Side-chain substitutions in a minibinder against bacterial NH(3)-dependent NAD(+) synthetase

Target sequence, NH(3)-dependent NAD(+) synthetase: MDGIAHELQAKYDHLRAILQEMGSVVIGLSGGVDSTLLVKVAYEVLGDRCLAVIGESEAFPEGEIEEAKRLAEQIGVRIRLVRTHELNNPLFQVNRPDRCYHCKTELFTVLRRVADEEGIEWIADGSHVDDLGDYRPGMRAAQEFGVRSPLLEAGLRKAEIRELAHALGLPIWDKPSFACLSSRFPYGMPITRERLLQVDRAERFLRELGFRQVRVRHHQTIARIEVPPDDFPRLLQHAPAIVDHLKSLGYTYVALDLEGYRSGKMNDTLRTTS

Starting minibinder sequence: DEELEEEIEAIIEYFELILEKPVRNRRFAREIVRRLARRGLLERAIPGLFKYHFMNRKEKDPEKLVEKIERMAEEARR

Co-folded model of the target and the binder:
């Protein structure tokens, strides 16, 4: 393919060979760049032996679910819509530090069920090389369920995934990473449907104003907004509209976190020797 | 007590929702979940409960199944 380095072309060819060897696969499609690239390449290699599963979850922003559906239509992959039931899991509701492990185990269980119903051998996720340094609880769940990670197996890093997605014409190639809405709640605060809707709608409003990297942290009556510090002047220009809208969602106070949202890629780790 | 049994029942109902299959031996399923709860393992036991199909397994010895789930939960912490 024109426009990509020889080394990246080799990783792309390796990814295709891995998917060919797998023969059939079910992939969770989240609307993020990683899962979308994986679904795109898997569909190119496997055709109808590739199935995308989109989880309709109250813990995910509604806009992300709709984007996943659009991406699947653009790719041409067949899909299954499944409801997830995180709010019916008593262990998720208590919102302890391991809640993400519960979300992942539910997802992989649903993927395995769908794969069995469809006669498909493998389930896969979009883990990549840059995830290895984090050692996240979700990766442990994937290992326990025998989930394949073809992007990781092909040695792809996040920047390379974005470059391939761009070369393949995927519109989300530069989309920022997102996280489950459960992360907007302090550990120990129960997660409820009403609270999820509240933060989802608050974040949606801010995204509609053009804030691509935004979090609204929920503290009962206080909405604590995080944006990159470079966005502070623009956020403050919109302050009357933001305050009015968030109060209409049920917040009494609207606050800006002066530390801001720290994007990971451009920030150096502060090193301190004691 | 009644709060523990309500939590056990809620967990079983959750599994029925996710697996889209009814529990066939509810007494056995309750016993598995109860034993895991008493060991403080419930938070980490969910993958093992799904993997070993605890609600529909032919394994008759609840302690053997709990031990498999416990081993998996311990490996997940590494």
């Amino acid at each position: 393919m024109d426009g990509i380095a020889h080394e990246l072309q080799a990783k792309y060819d390796h990814l295709r060979a891995i998917l060919q060897e797998m023969g059939s696969v079910v992939i969770g499609l989240s609307g993020g760049v990683d899962s979308t690239l994986l679904v795109k390449v898997a569909y190119e290699v496997l055709g109808d032996r590739c199935l995308a599963v989109i989880g309709e979850s109250e813990a995910f922003p509604e806009g992300e679910i709709e984007e996943a559906k659009r991406l699947a239509e653009q790719i041409g992959v067949r899909i299954r819509l499944v409801r997830t039931h995180e709010l019916n899991n008593p262990l998720f509701q208590v919102n302890r530090p391991d809640r993400c492990y519960h979300c992942k185990t539910e997802l992989f269980t649903v993927l395995r069920r769908v794969a069995d119903e469809e006669g498909i051998e493998w389930i896969a996720d979009g883990s990549h090389v840059d995830d290895l340094g984090d050692y996240r609880p979700g990766m442990r769940a994937a290992q326990e369920f025998g989930v394949r990670s073809p992007l990781l197996e092909a040695g792809l890093r996040k920047a390379e995934i974005r470059e391939l997605a761009h070369a393949l014409g995927l519109p989300i190639w530069d989309k920022p990473s997102f996280a489950c809405l459960s992360s907007r709640f302090p550990y120990g605060m129960p997660i409820t449907r009403e609270r999820l809707l509240q933060v989802d709608r608050a974040e949606r409003f801010l995204r509609e104003l053009g804030f691509r990297q935004v979090r609204v942290r929920h503290h009962q009556t206080i909405a604590r907004i995080e944006v990159p510090p470079d966005d502070f002047p623009r956020l403050l220009q919109h302050a009357p509209a933001i305050v009015d809208h968030l109060k209409s969602l049920g917040y009494t106070y609207v606050a800006l976190d002066l530390e801001g949202y720290r994007s990971g890629k451009m920030n150096d780790t502060l090193r301190t020797t004691s | 007590d009644e709060e523990l049994e309500e939590e056990i029942e809620a967990i079983i109902e959750y599994f029925e929702l996710i697996l889209e299959k009814p529990v066939r031996n509810r007494r056995f399923a309750r016993e598995i979940v109860r034993r895991l709860a008493r060991r403080g393992l419930l938070e980490r036991a969910i993958p093992g409960l799904f993997k070993y199909h605890f609600m529909n397994r032919k394994e008759k010895d609840p302690e053997k199944l709990v031990e498999k789930i416990e081993r998996m939960a311990e490996e997940a912490r590494r």

All structures and outcomes described here were computed, so each comparison reflects a prediction and not a measured affinity.

Step 1. Tyr14→Asn, in the binder's first helix, lowered predicted affinity. The tyrosine had lain against the target's His85, Asn88, Asn89 and Glu106 and formed a hydrogen bond with Glu106. Asparagine can also hydrogen-bond, but it was probably too short to cover that surface. The variant could not be placed reliably on the target, and the starting design remained the parent sequence.

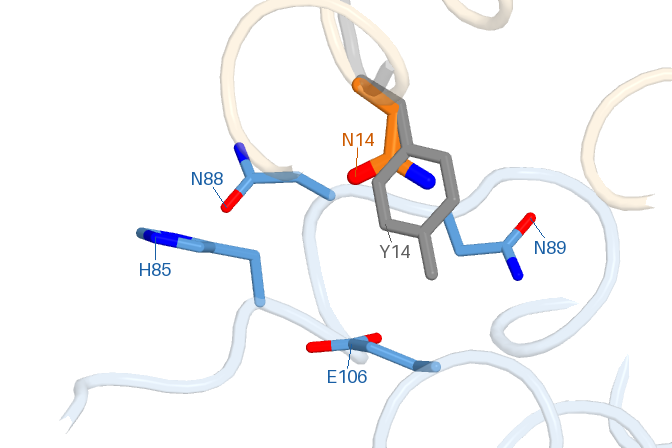
Tyr14→Asn beside target His85, Asn88, Asn89 and Glu106, with the old side chain in gray, the new one in orange and target residues in blue. In every panel, a dashed line is a polar contact in that particular model; only those that persist from model to model count as bonds in the text.

Step 2. Val66→Ala, in the binder's fourth helix, left predicted affinity about the same. The valine had no persistent contact with the target, which may be why shortening it mattered little, although the variant's binding position was uncertain. Valine was retained.

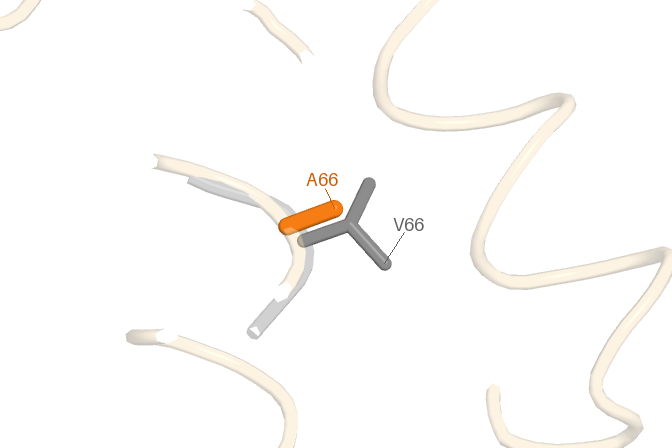
Val66→Ala, with no target residue close enough to be drawn.

Step 3. Leu17→Phe gave a poorer predicted binder. From the first helix, the leucine had rested on the target's His85 and Asn88. A rigid aromatic ring may have fitted this polar surface less well, but no dependable model of the complex emerged to confirm that.

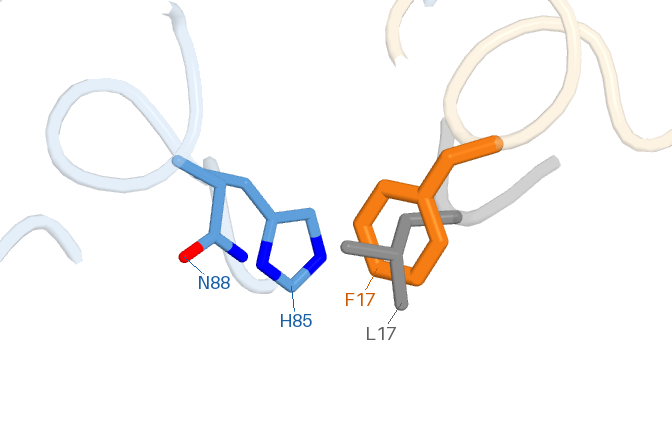
Leu17→Phe beside target His85 and Asn88.

Step 4. Leu17→Ile scored below the parent sequence, and its placement was unresolved. Isoleucine matches leucine in size and is similarly hydrophobic, but it branches nearer the backbone and favors helices less. The contact with target His85 and Asn88 therefore seemed to depend on more than nonpolar bulk.

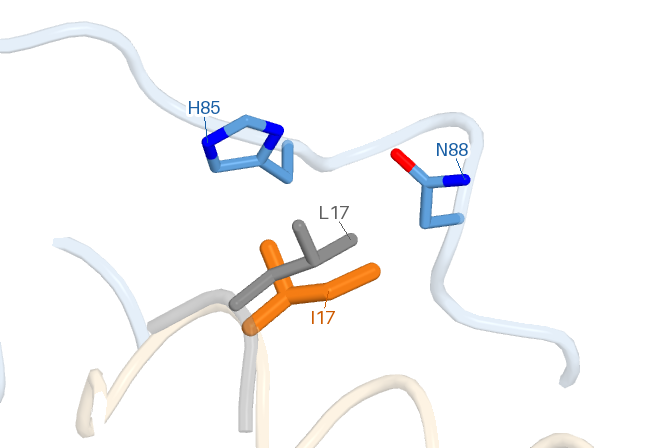
Leu17→Ile beside target His85 and Asn88.

Step 5. With Tyr14→Arg, predicted affinity fell. Arginine could in principle have paired with the target's Glu106, but no trustworthy binding arrangement was found. A flexible, charged chain was presumably a poor substitute for the flat ring that had covered target His85, Asn88 and Asn89.

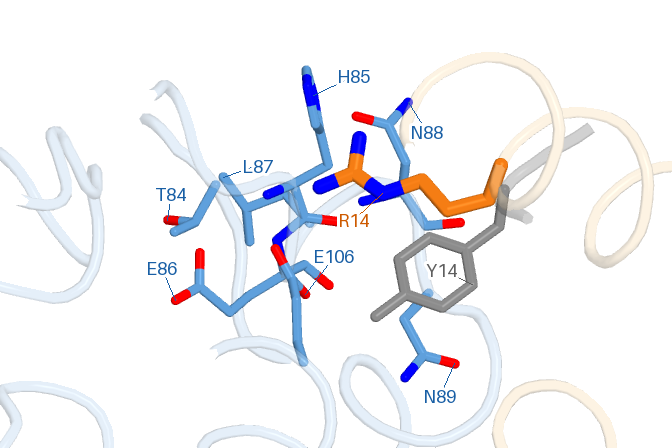
Tyr14→Arg among target residues including His85, Asn88, Asn89 and Glu106.

Step 6. Ala10→Ile scored about level with the parent sequence. The alanine, in the first helix, had only grazed the target's Asn88 and Pro90. Isoleucine settled against Pro90, and elsewhere the binder's Met55 met target Arg112. These added contacts brought no clear benefit, and the substitution was not carried forward.

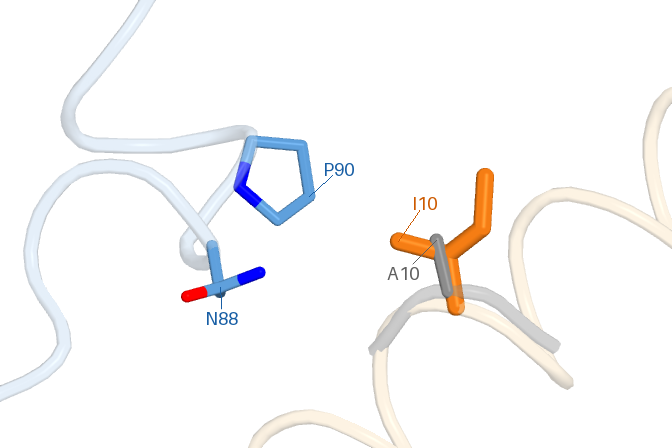
Ala10→Ile beside target Asn88 and Pro90.

Step 7. Leu17→Tyr reduced predicted affinity and left the binder's position in doubt. Its hydroxyl offered a possible polar partner for target His85 or Asn88, yet tyrosine lost to leucine just as phenylalanine and isoleucine had. Leucine's particular shape was the likeliest common explanation.

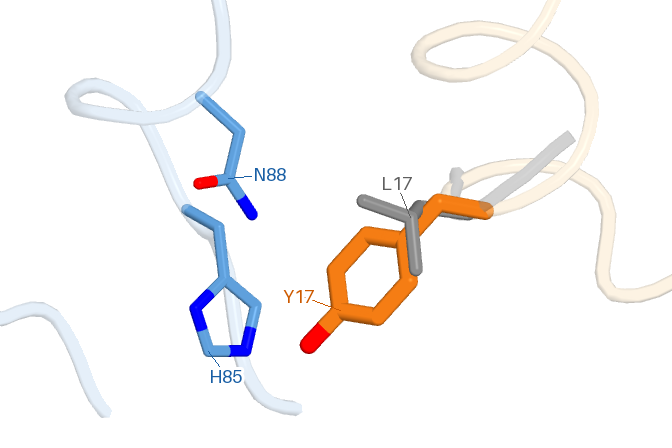
Leu17→Tyr beside target His85 and Asn88.

Step 8. The Ile18→Asp variant was a poorer predicted binder, with no well-defined complex. Near the end of the first helix, the isoleucine had fitted against the target's His85, Glu106 and Thr109, while its backbone hydrogen-bonded to Arg113. Aspartate removed that nonpolar surface and would have brought a negative charge near Glu106, either of which could have been costly.

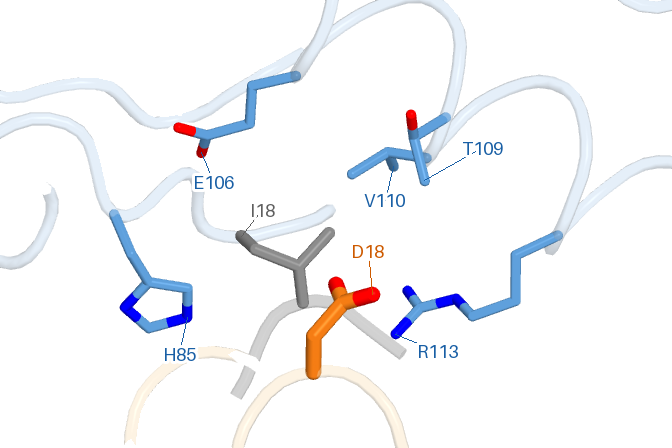
Ile18→Asp among target His85, Glu106, Thr109, Val110 and Arg113.

Step 9. After Ile46→Ser, in the binder's third helix, predicted affinity dropped. The isoleucine had contacted the target's Leu91 and Thr105. Small, polar serine probably left this hydrophobic contact unfilled, although the variant's model was too uncertain to show it. Isoleucine stayed.

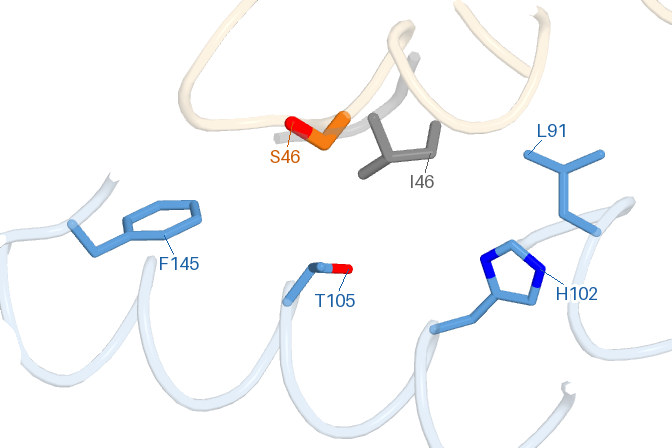
Ile46→Ser near target Leu91, His102, Thr105 and Phe145.

Step 10. Tyr14→Thr scored below the parent sequence and could not be positioned with confidence. Threonine kept a hydroxyl but held it close to the backbone, probably beyond easy reach of target Glu106. Like asparagine and arginine, it lacked tyrosine's combination of a broad ring and a polar tip.

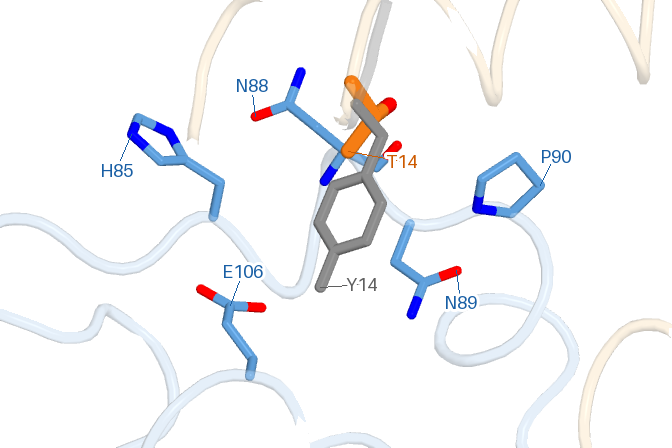
Tyr14→Thr beside target His85, Asn88, Asn89, Pro90 and Glu106.

Step 11. With Phe50→Tyr, predicted affinity rose sharply. The phenylalanine, in the third helix, had lain against the target's Thr109 and Phe145. Tyrosine kept both contacts, reached Arg112 and hydrogen-bonded to the backbone of Phe145, suggesting that the added hydroxyl anchored an already well-placed ring. The surrounding interface also shifted. Binder Arg44 gained a hydrogen bond to target Tyr101 and a salt bridge with Glu144, and binder Phe54 met target Arg112. Meanwhile, the binder's Glu43, Ile46 and Pro47 lost their packing against target Arg96, Leu91 and Tyr101, respectively. The gain may thus have reflected the whole rearrangement. This variant became the parent sequence.

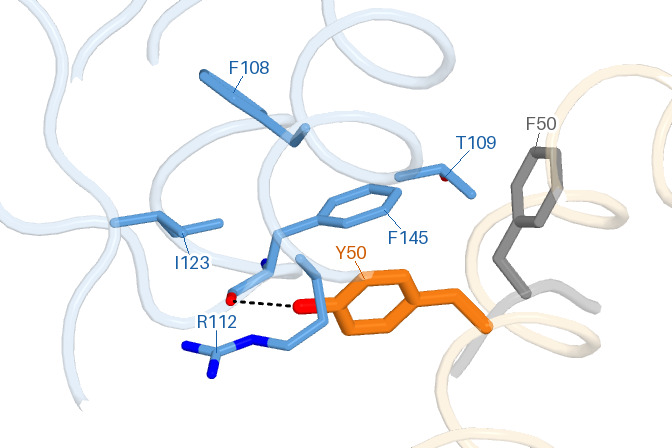
Phe50→Tyr among target Phe108, Thr109, Arg112, Ile123 and Phe145.

Step 12. Arg77→Glu, near the binder's C-terminus, scored far below the new parent sequence. Neither residue held a steady contact with the target, so direct contacts did not explain the result. Elsewhere, the binder's Arg44, Pro47 and Tyr50 lost, respectively, the hydrogen bond to target Tyr101, the contact with Thr105 and the packing against Phe145. Binder Ala10 gained contact with target Pro90, and binder Glu43 with Leu91 and His102. The charge reversal may have altered how the binder sat as a whole, and arginine was kept.

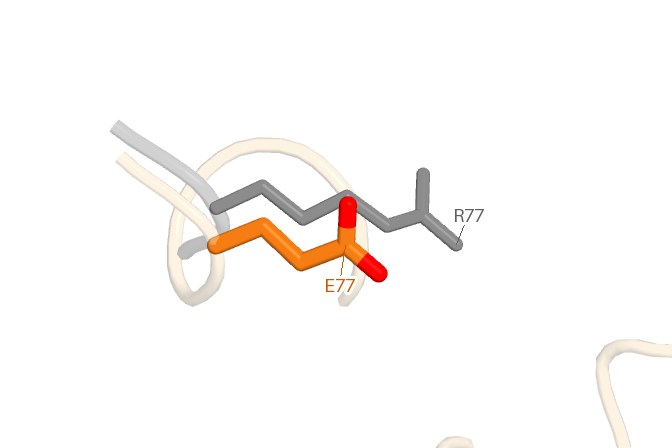
Arg77→Glu, with no target residue close enough to be drawn.

Step 13. Ala76→Gly made a much poorer predicted binder. The alanine, late in the fourth helix, had rested against the target's Arg140, which glycine scarcely reached. The hydrogen bond from binder Arg44 to target Tyr101 also disappeared. Glycine both removes a methyl group and tends to loosen helices, and either effect could have contributed.

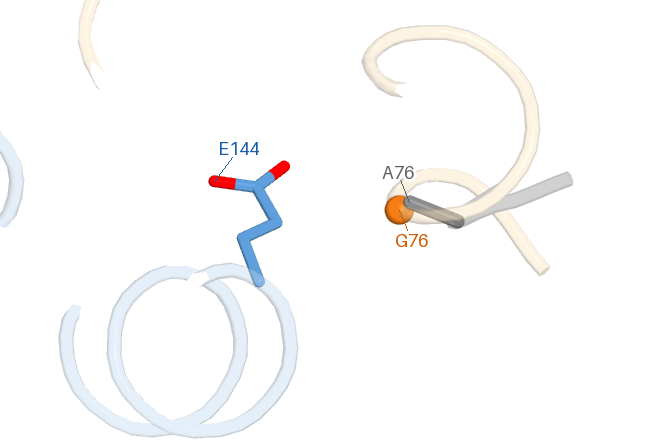
Ala76→Gly, shown with target Glu144.

Step 14. Met72→Asn caused a steep fall in predicted affinity. The methionine had extended from the fourth helix to lie against target Glu144, whereas the shorter asparagine only brushed it. Binder Arg44 lost its bonds to target Tyr101 and Glu144, and binder Phe54 left Arg112, although binder Glu43 gained contact with Leu91. Methionine's long nonpolar chain may have helped hold this side of the interface in place.

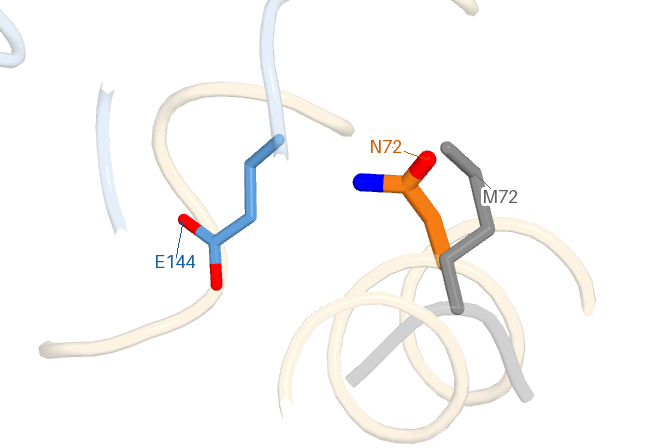
Met72→Asn beside target Glu144.

Step 15. Tyr14→Trp scored below the parent sequence. Tryptophan preserved the contacts with the target's His85, Asn88, Asn89 and Glu106, including the hydrogen bond to Glu106, so the local contacts did not account for the decline. Farther away, binder Arg44 lost its hydrogen bond to target Tyr101, and binder Pro47 separated from Thr105. The larger ring may have nudged the binder out of its preferred position, and tyrosine was retained.

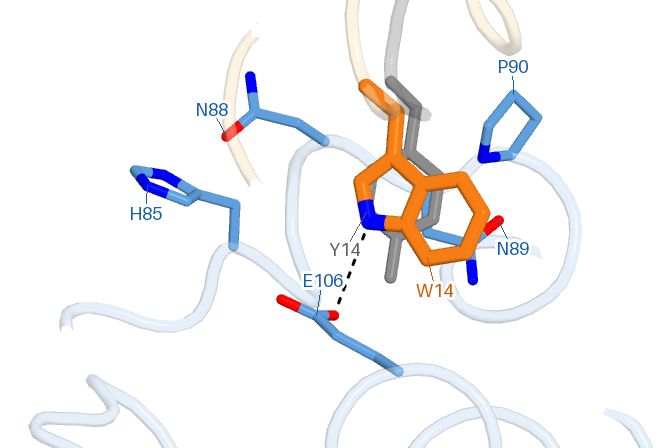
Tyr14→Trp beside target His85, Asn88, Asn89, Pro90 and Glu106.

Step 16. Leu42→Ile, in the binder loop preceding the third helix, made no appreciable difference to predicted affinity. Both side chains lay against the target's Leu91, and binder Pro47 regained contact with target Tyr101. This hydrophobic contact appeared to tolerate either branching pattern. The parent sequence kept its leucine.

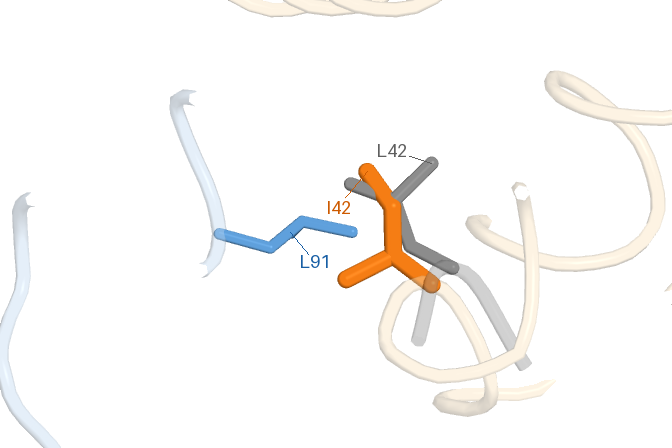
Leu42→Ile beside target Leu91.

Step 17. Pro47→Leu gave a better predicted binder. The proline, in the third helix, had contacted the target's Thr105 and Phe145. Leucine stayed on Phe145 but exchanged Thr105 for Glu144. Its longer nonpolar side chain may have covered the aromatic ring and the adjacent glutamate's carbon chain more effectively, and replacing proline may also have eased the helix geometry. The substitution was kept.

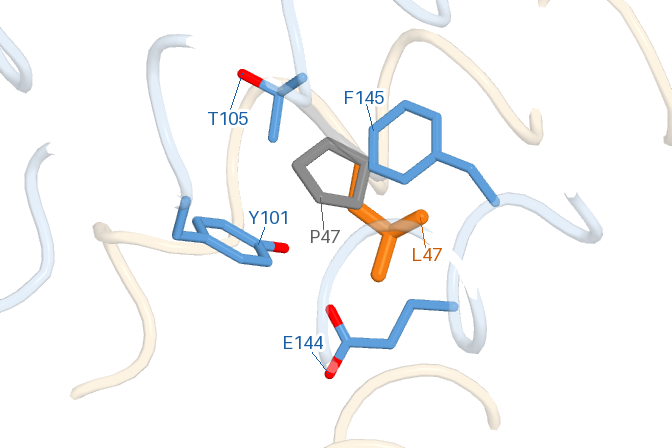
Pro47→Leu among target Tyr101, Thr105, Glu144 and Phe145.

The best design combined Phe50→Tyr and Pro47→Leu. It was a far better predicted binder than the starting design, and its interface was modelled with confidence.

Final minibinder sequence: DEELEEEIEAIIEYFELILEKPVRNRRFAREIVRRLARRGLLERAILGLYKYHFMNRKEKDPEKLVEKIERMAEEARR

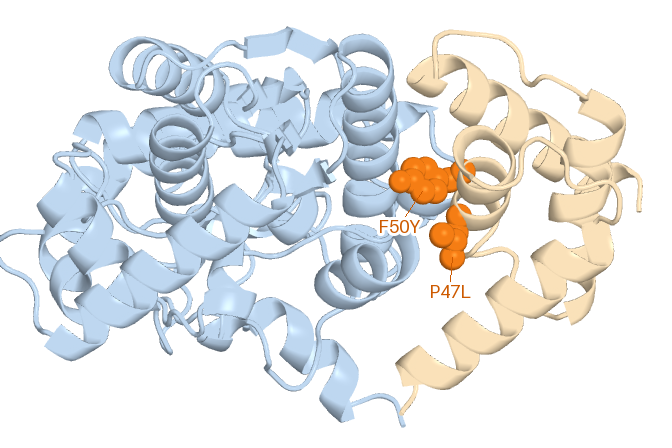
The final complex, with the target in pale blue, the binder in pale orange and the side chains changed from the start as orange spheres.

Along the binder's first helix, the predictions favored nonpolar and aromatic side chains of particular shapes, even against polar target residues. Tyr14 covered target His85, Asn88 and Asn89 and hydrogen-bonded to Glu106, and it outscored smaller, charged and larger replacements. Position 17 preferred leucine to isoleucine or an aromatic ring, and position 18 preferred isoleucine to aspartate. In the final model, binder Ile11 also lay on target Pro90 and Leu91, and binder Glu20 formed a salt bridge with target Arg113.

Around the target's Glu144 and Phe145, the predictions favored hydrophobic packing joined to well-placed polar groups. Position 50 was best served by a ring with a hydroxyl, as tyrosine bonded to the target backbone, and position 47 by leucine. Binder Ile46 lay against target Thr105, and either leucine or isoleucine at position 42 suited target Leu91. Binder Arg44 linked target Tyr101 and Glu144, Lys51 bonded to the backbone of Glu144, and Phe54 covered target Arg112, Arg113 and Asp116, though none of these binder residues was itself substituted.

The predictions argued against small polar residues at binder positions 46 and 72, glycine at 76 and glutamate at 77, even though position 77 made no steady contact with the target. Extra bulk at position 10 offered no clear advantage. They favored keeping Met72, Ala76 and Arg77 in the fourth helix, since replacing any one of them brought a large predicted loss and the disappearance of the hydrogen bond between binder Arg44 and target Tyr101.